Researcher: The target is a DUF5071 domain-containing protein from Streptomyces, possibly just one domain of it: MPDPTPAARSLSQAIDGGDSRQVNETTREFVEKLTFATADEILAMLEDVLTEDWMALPPWARNLAYRLACLQRPDDPQLLREAASDLLSFGPDWDTFAEDLKRRAAKLE

The starting design is a 75-residue minibinder: SSRREIRRLLARQIRKYAPRIEKLVDRLSPSYNKKKDKVIRLARAGDEDEAASAIDDLYDAMNPADALQVLLIIL

Folding the sequences together gives this model.
């Protein structure tokens, strides 16, 4: 089953363990599963993983996940606002992306 | 949304950003070029299912950092 959740948990565990080879392998698996996952599967993964541990996934992984979901559902303003809200919670480095998402959501009304 | 719809969407994004993808992959490693050329050719031809299978082959050959750079171009 092409569920990205196990791959996300494996990535989180590998990062916590500090093993660079394992991080590379789990990153590859995470990116592959996420790329071909549906928006619903991506959002379910985010909910499951981040509810257990808000810091389980690094900012690049959350950013990638939301970008892929928004690519599939570009006309869903609630999704765009959710992605923006998540990015703002990591501090100012992501504010430019978050503001762009909010502008796009506003245009959709 | 079905896996087929996701594959079609990815193929359209690759077609849209093909010049940037070519430029990036040419800088990363010549070993990727054959698979990159196949992906871009199939996407431009509108062979969406075949392009998506070719994308899998390309990503399997890439190290994770390179694959992420390519993916971010189309997003």
């Amino acid at each position: 089953m092409p569920d990205p959740t196990p791959a996300a948990r494996s990535l989180s565990q590998a990062i916590d363990g500090g093993d660079s080879r394992q991080v590379n392998e789990t990153t590859r698996e995470f990116v592959e599963k996420l790329t071909f996952a549906t928006a619903d599967e991506i959002l379910a993964m985010l909910e499951d993983v981040l509810t257990e541990d808000w810091m389980a996934l690094p900012p690049w992984a959350r950013n990638l996940a939301y970008r892929l979901a928004c690519l599939q559902r570009p006309d869903d303003p609630q999704l765009l606002r959710e992605a923006a809200s998540d990015l703002l919670s990591f501090g100012p480095d992501w504010d430019t992306f978050a503001e762009d998402l909010k502008r796009r959501a506003a245009k959709l009304e | 949304s079905s896996r087929r719809e996701i594959r079609r969407l990815l193929a359209r994004q690759i077609r849209k950003y093909a010049p940037r993808i070519e430029k990036l992959v040419d800088r990363l490693s010549p070993s990727y070029n054959k698979k990159k050329d196949k992906v871009i050719r199939l996407a431009r031809a509108g062979d969406e299912d075949e392009a998506a299978s070719a994308i899998d082959d390309l990503y399997d050959a890439m190290n994770p950092a390179d694959a992420l750079q390519v993916l971010l171009i189309i997003l």

How does it sit on the target?

Modeller: Every structure and outcome here is computed, with no experiment behind it. On the binder's first helix, Ile6 and Leu10 rest against target Phe36, and Arg3 forms a salt bridge with target Glu41. The third helix passes target Arg28, Glu32 and Phe36. Pro64, Leu68 and Leu71 on the binder's fourth helix, followed by Leu75 at the tail, cover a helical surface that includes target Thr27, Trp60 and Leu64.

Researcher: What happens on mutating binder isoleucine 6 to glutamine?

Modeller: Computed binding goes down. Ile6 nestles among target Phe36, Thr38 and Gln72, whereas the glutamine candidate cannot be placed reliably. A polar amide probably suits that aromatic ring less well.

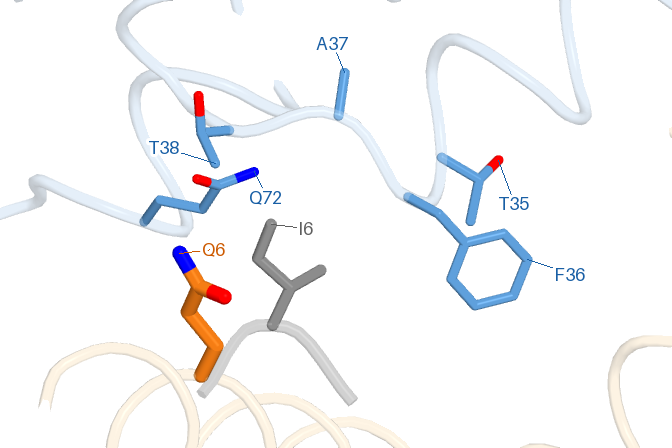
Isoleucine 6 to glutamine, overlaid on the earlier pose near target Phe36, Thr38 and Gln72, with the old side chain gray, the new one orange and target residues blue. Each close-up shows one of several predicted models, with close polar atoms joined by dashes; the description keeps to bonds found in a majority of the models.

Researcher: And aspartate 56 to serine, on the third helix?

Modeller: Computed binding goes up, making this the incumbent, the design that subsequent mutations build on. Both residues touch target Phe36, but serine adds a hydrogen bond to target Glu32. A neutral hydroxyl is likely a better neighbour for that acid than another negative charge.

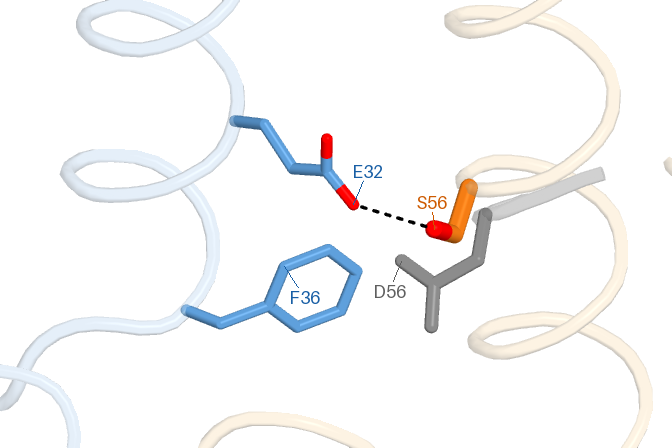
Aspartate 56 to serine, beside target Glu32 and Phe36.

Researcher: What about aspartate 60 to glutamate, one turn along?

Modeller: Computed binding holds steady, so Asp60 stays. Either acid has a backbone hydrogen bond with target Arg28, and either leaves a negative charge near target Glu32.

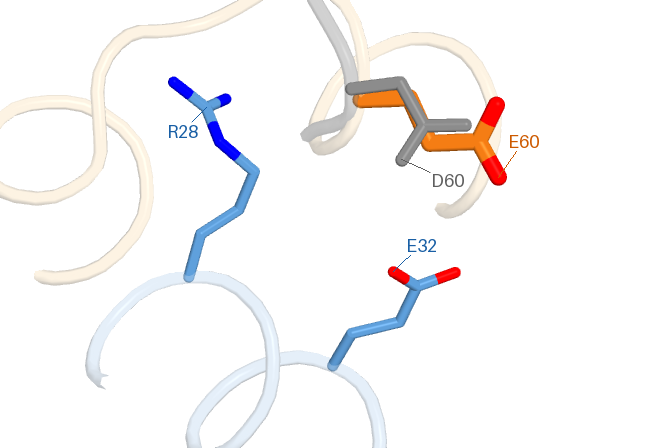
Aspartate 60 to glutamate, with target Arg28 and Glu32.

Researcher: Suppose arginine 3 to glutamate comes with leucine 75 to isoleucine.

Modeller: Computed binding goes down. Arg3's salt bridge to target Glu41 and contact with target Pro2 give way to a faint brush with target Met1. Ile75 keeps leucine's contacts with target Arg67, Leu68 and Leu71. That points to the charge reversal, though the pairing cannot prove it.

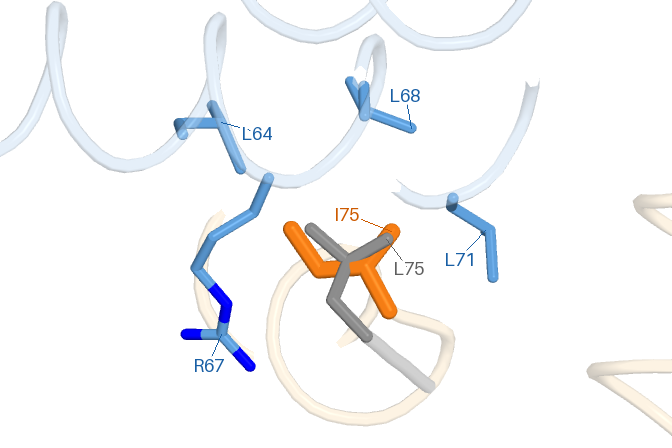
Leucine 75 to isoleucine, against target Arg67, Leu68 and Leu71.

Researcher: How does leucine 75 to tyrosine fare alone?

Modeller: Here computed binding goes down. Leucine lies against target Arg67, Leu68 and Leu71, while tyrosine yields no dependable pose. Its ring may be too bulky for that patch.

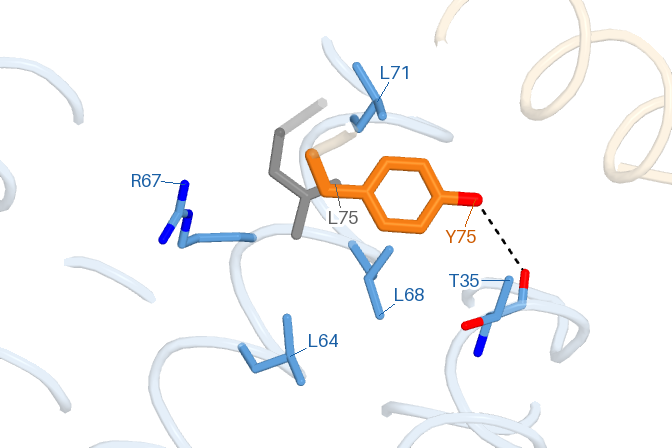
Leucine 75 to tyrosine, near target Arg67, Leu68 and Leu71.

Researcher: And serine 56 to phenylalanine, with leucine 75 to tryptophan?

Modeller: Computed binding goes down sharply, and the placement is uncertain. Phenylalanine cannot make serine's hydrogen bond to target Glu32, and tryptophan may crowd the patch that binder Leu75 occupies. Either could be responsible.

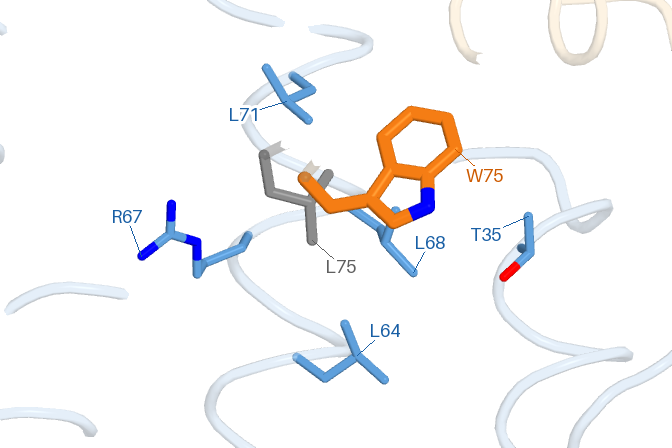
Leucine 75 to tryptophan, near target Leu64, Arg67, Leu68 and Leu71.

Researcher: On the first helix, what does isoleucine 6 to glycine do?

Modeller: It sends computed binding far down, with no trustworthy pose. Glycine has no side chain to offer target Phe36, Thr38 and Gln72, and it may also loosen the helix.

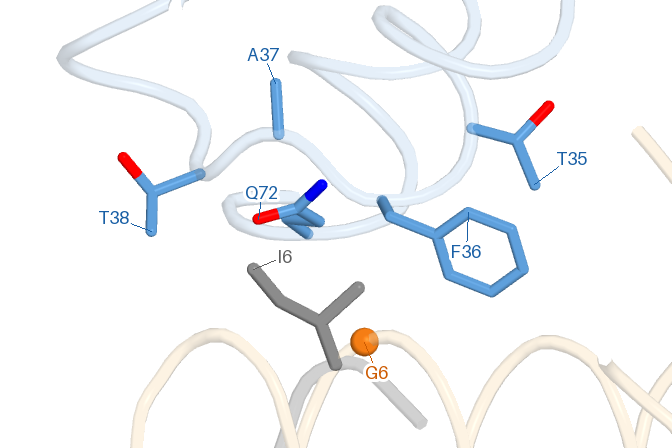
Isoleucine 6 to glycine, facing target Phe36, Thr38 and Gln72.

Researcher: What about proline 64 to histidine, on the fourth helix?

Modeller: Computed binding goes down a long way. Proline fits against target Asn24, Thr27 and Arg28, and the histidine candidate has no settled position. The compact, rigid ring may matter for both fit and backbone shape.

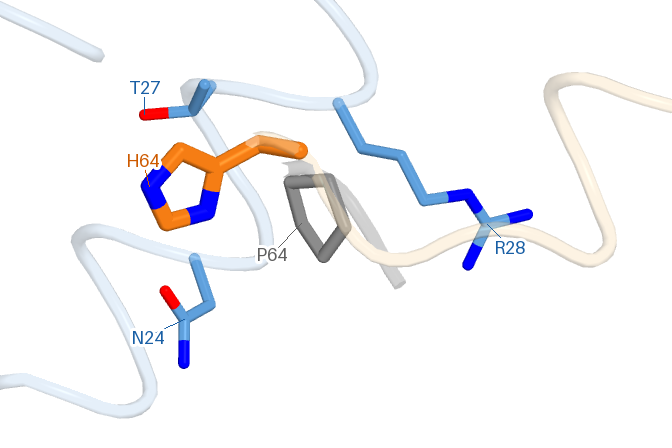
Proline 64 to histidine, by target Asn24, Thr27 and Arg28.

Researcher: And the binder's leucine 71 to glutamine?

Modeller: Computed binding goes down. In the incumbent, this leucine meets target Leu64 and Leu68. Glutamine's contacts cannot be assigned, but burying an amide against two leucines would probably be costly.

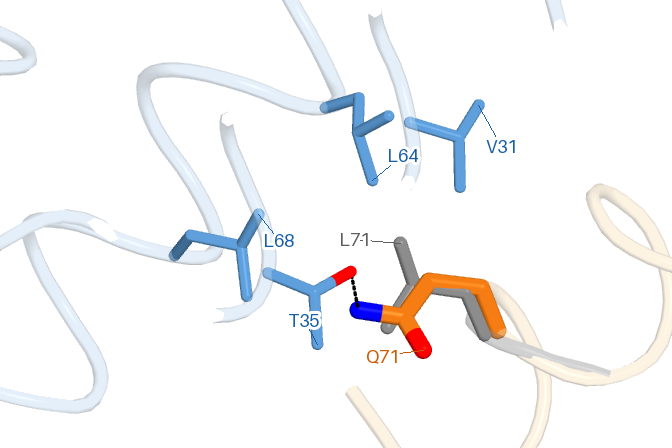
Binder leucine 71 to glutamine, among target Val31, Leu64 and Leu68.

Researcher: In the same helix, what comes of leucine 68 to proline?

Modeller: Computed binding goes up greatly, and the incumbent now carries Ser56 and Pro68. Leucine touches target Trp60 and Leu64; proline keeps Trp60 and trades Leu64 for target Thr27 and Val31. Elsewhere, binder Ala52 and Ile55 reach target Phe36, and binder Tyr59 gains a hydrogen bond to target Thr35. Binder Arg7 and Ser56 leave Phe36, and binder Asp60 loses its backbone hydrogen bond with target Arg28. Proline often disrupts helices, but near this helix's start it may let the binder settle into a better fit.

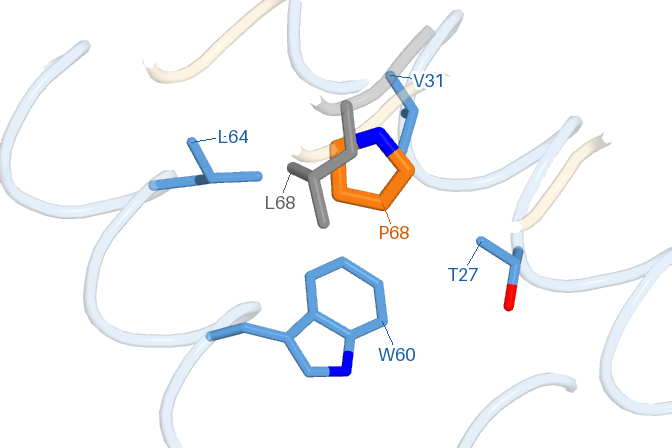
Binder leucine 68 to proline, with target Thr27, Val31, Trp60 and Leu64.

Researcher: What about alanine 52 to phenylalanine, on the third helix?

Modeller: Computed binding goes down steeply. The new ring touches target Phe36 as alanine does, but binder Ile6, Leu10 and Ile55 all lose that contact. One large side chain seems to displace several useful ones.

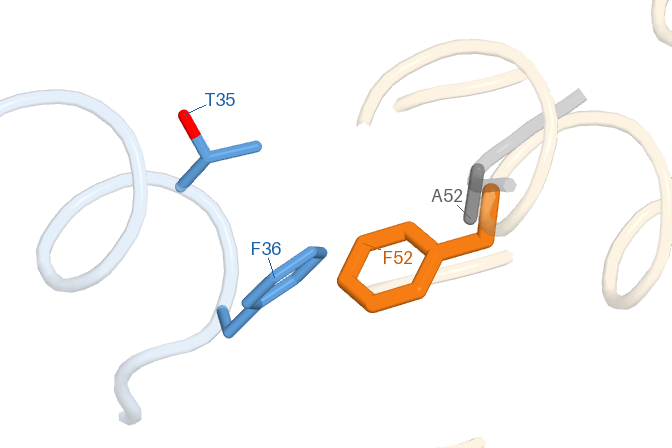
Alanine 52 to phenylalanine, next to target Thr35 and Phe36.

Researcher: And tyrosine 17 to asparagine, on the first helix?

Modeller: Computed binding is essentially unchanged, and Tyr17 is kept. Neither residue makes lasting contact with the target. Binder Leu71 picks up target Thr35, without evident benefit.

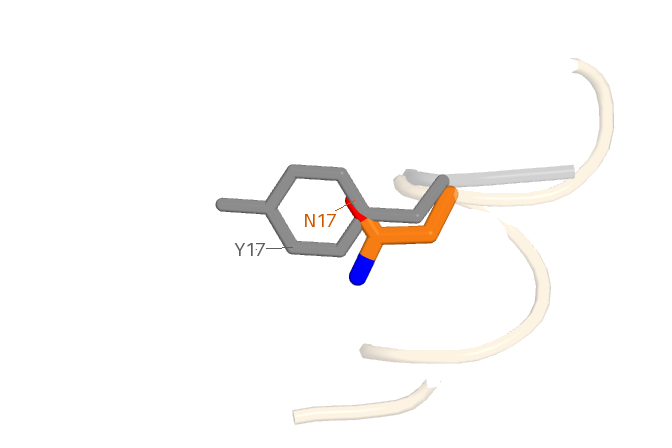
Tyrosine 17 to asparagine, with no target residue near enough to draw.

Researcher: How about isoleucine 6 to serine?

Modeller: Computed binding goes far down, leaving the pose unresolved. Serine is probably too small and polar to replace isoleucine against target Phe36, Thr38 and Gln72. Like glutamine and glycine, it suggests a need for hydrophobic bulk here.

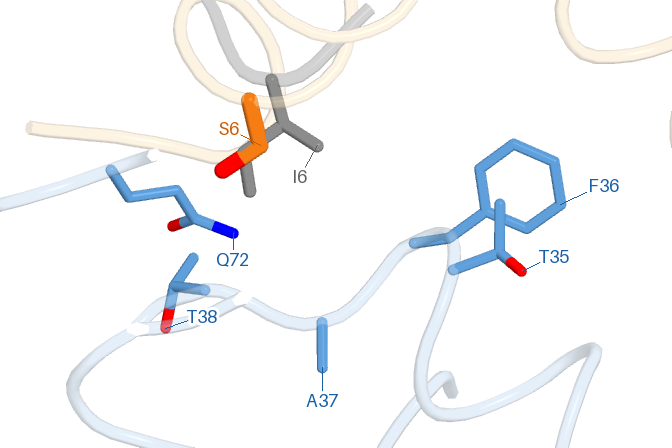
Isoleucine 6 to serine, beside target Phe36, Thr38 and Gln72.

Researcher: Take tyrosine 59 to tryptophan together with binder leucine 71 to glutamine.

Modeller: Computed binding goes down heavily. Tyr59 lies across target Val31, Glu32 and Thr35, and binder Leu71 meets target Val31, Leu64 and Leu68. Neither replacement can be located with confidence. The glutamine is unfavorable alone in an earlier candidate, so tryptophan's share is unclear.

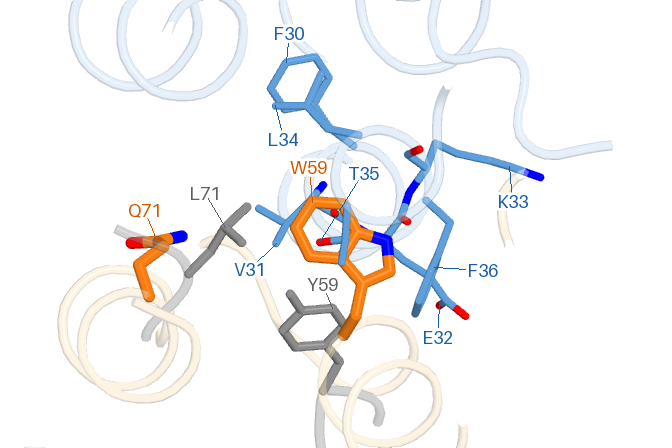
Tyrosine 59 to tryptophan and leucine 71 to glutamine, overlaid on the earlier pose near target Val31, Glu32 and Thr35.

Researcher: And tyrosine 59 to leucine, by itself?

Modeller: Computed binding stays about level, so the incumbent keeps tyrosine. Leucine only grazes target Val31 and Thr35 and lacks the hydrogen bond. Binder Arg7 and Ser56 replace Ala52 and Ile55 against target Phe36, binder Pro64 gains target Thr27, and binder Leu10 loses target Thr35. The gains may offset the losses.

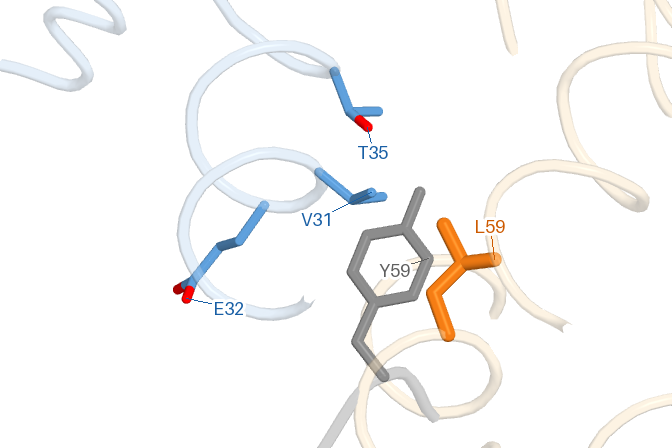
Tyrosine 59 to leucine, over target Val31, Glu32 and Thr35.

Researcher: What of arginine 3 to phenylalanine, plus leucine 72 to tyrosine?

Modeller: Computed binding goes down by a wide margin, and no clear arrangement emerges. Phenylalanine cannot form the salt bridge to target Glu41. On the fourth helix, tyrosine may fit poorly where Leu72 meets target Leu64 and Arg67. The two effects cannot be separated.

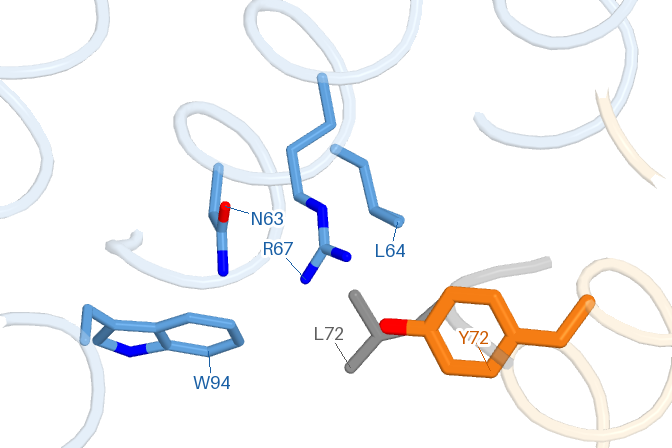
Leucine 72 to tyrosine, overlaid on the earlier pose near target Leu64, Arg67 and Trp94.

Researcher: And glutamine 13 to tyrosine, with proline 64 to asparagine?

Modeller: For this pair, computed binding goes down sharply. Gln13, on the first helix, touches target Leu71, and Pro64 touches target Asn24 and Arg28; the candidate's own contacts are too uncertain to read. Losing proline is a plausible cause, given the histidine result, but tyrosine may contribute.

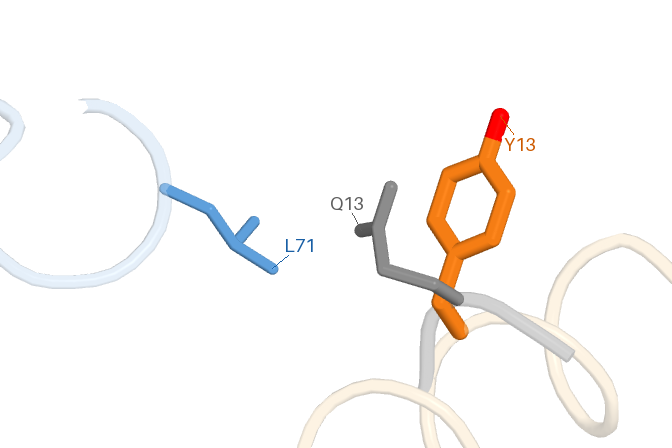
Glutamine 13 to tyrosine, overlaid on the earlier pose beside target Leu71.

Researcher: How about isoleucine 6 to valine, with leucine 72 to aspartate?

Modeller: Computed binding goes up, and both mutations join the incumbent. Val6 keeps target Phe36 and Thr38 while losing target Gln72. Asp72 still touches target Leu64, and replaces leucine's packing against target Arg67 with a salt bridge and a backbone hydrogen bond. Binder Ala67 also gains target Arg28, and binder Leu71 gains target Leu34. The charge pairing is a likely explanation, although neither mutation appears alone.

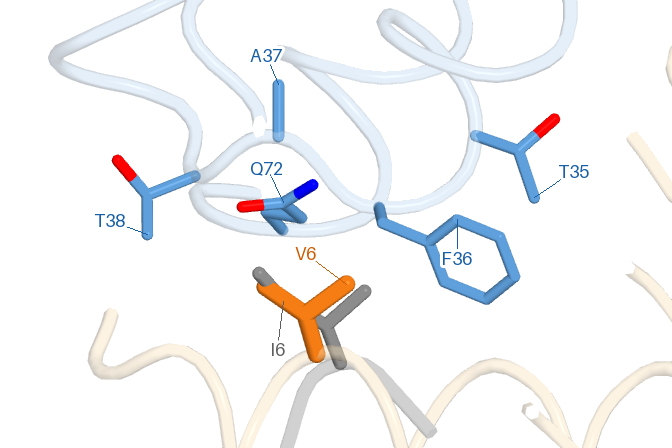
Isoleucine 6 to valine, with target Phe36, Thr38 and Gln72.

Researcher: Which candidate is best overall?

Modeller: That one, with Val6, Ser56, Pro68 and Asp72, whose computed binding is far above the start's and whose interface is confidently predicted: SSRREVRRLLARQIRKYAPRIEKLVDRLSPSYNKKKDKVIRLARAGDEDEAASAISDLYDAMNPADAPQVLDIIL

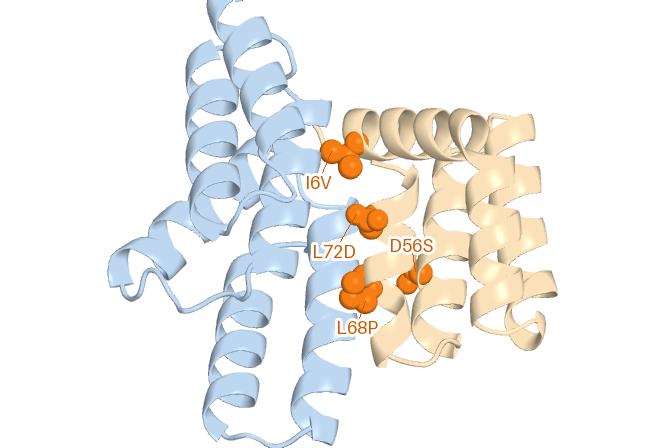
The final complex, with the target pale blue, the binder pale orange and side chains that differ from the start as orange spheres.

Researcher: So what does this target want from a binder?

Modeller: The predictions favor modest hydrophobic side chains around target Phe36: isoleucine or valine at binder position 6, Leu10, Ile55 and a small Ala52. Farther along the binder, they favor prolines at 64 and 68, against the target helix bearing Arg28 and Val31, and leucines at 71 and 75, facing the patch around target Leu64 and Leu68.

They also favor complementary partners for the target's charges: binder Arg3 for Glu41, Ser56 for Glu32 and probably Asp72 for Arg67. Binder positions 17, 59 and 60 each tolerate a substitution. The predictions argue against glycine or polar residues at 6, glutamine at 71, aromatic rings at 52 or 75, replacing Pro64 and, less certainly, giving up the positive charge at 3.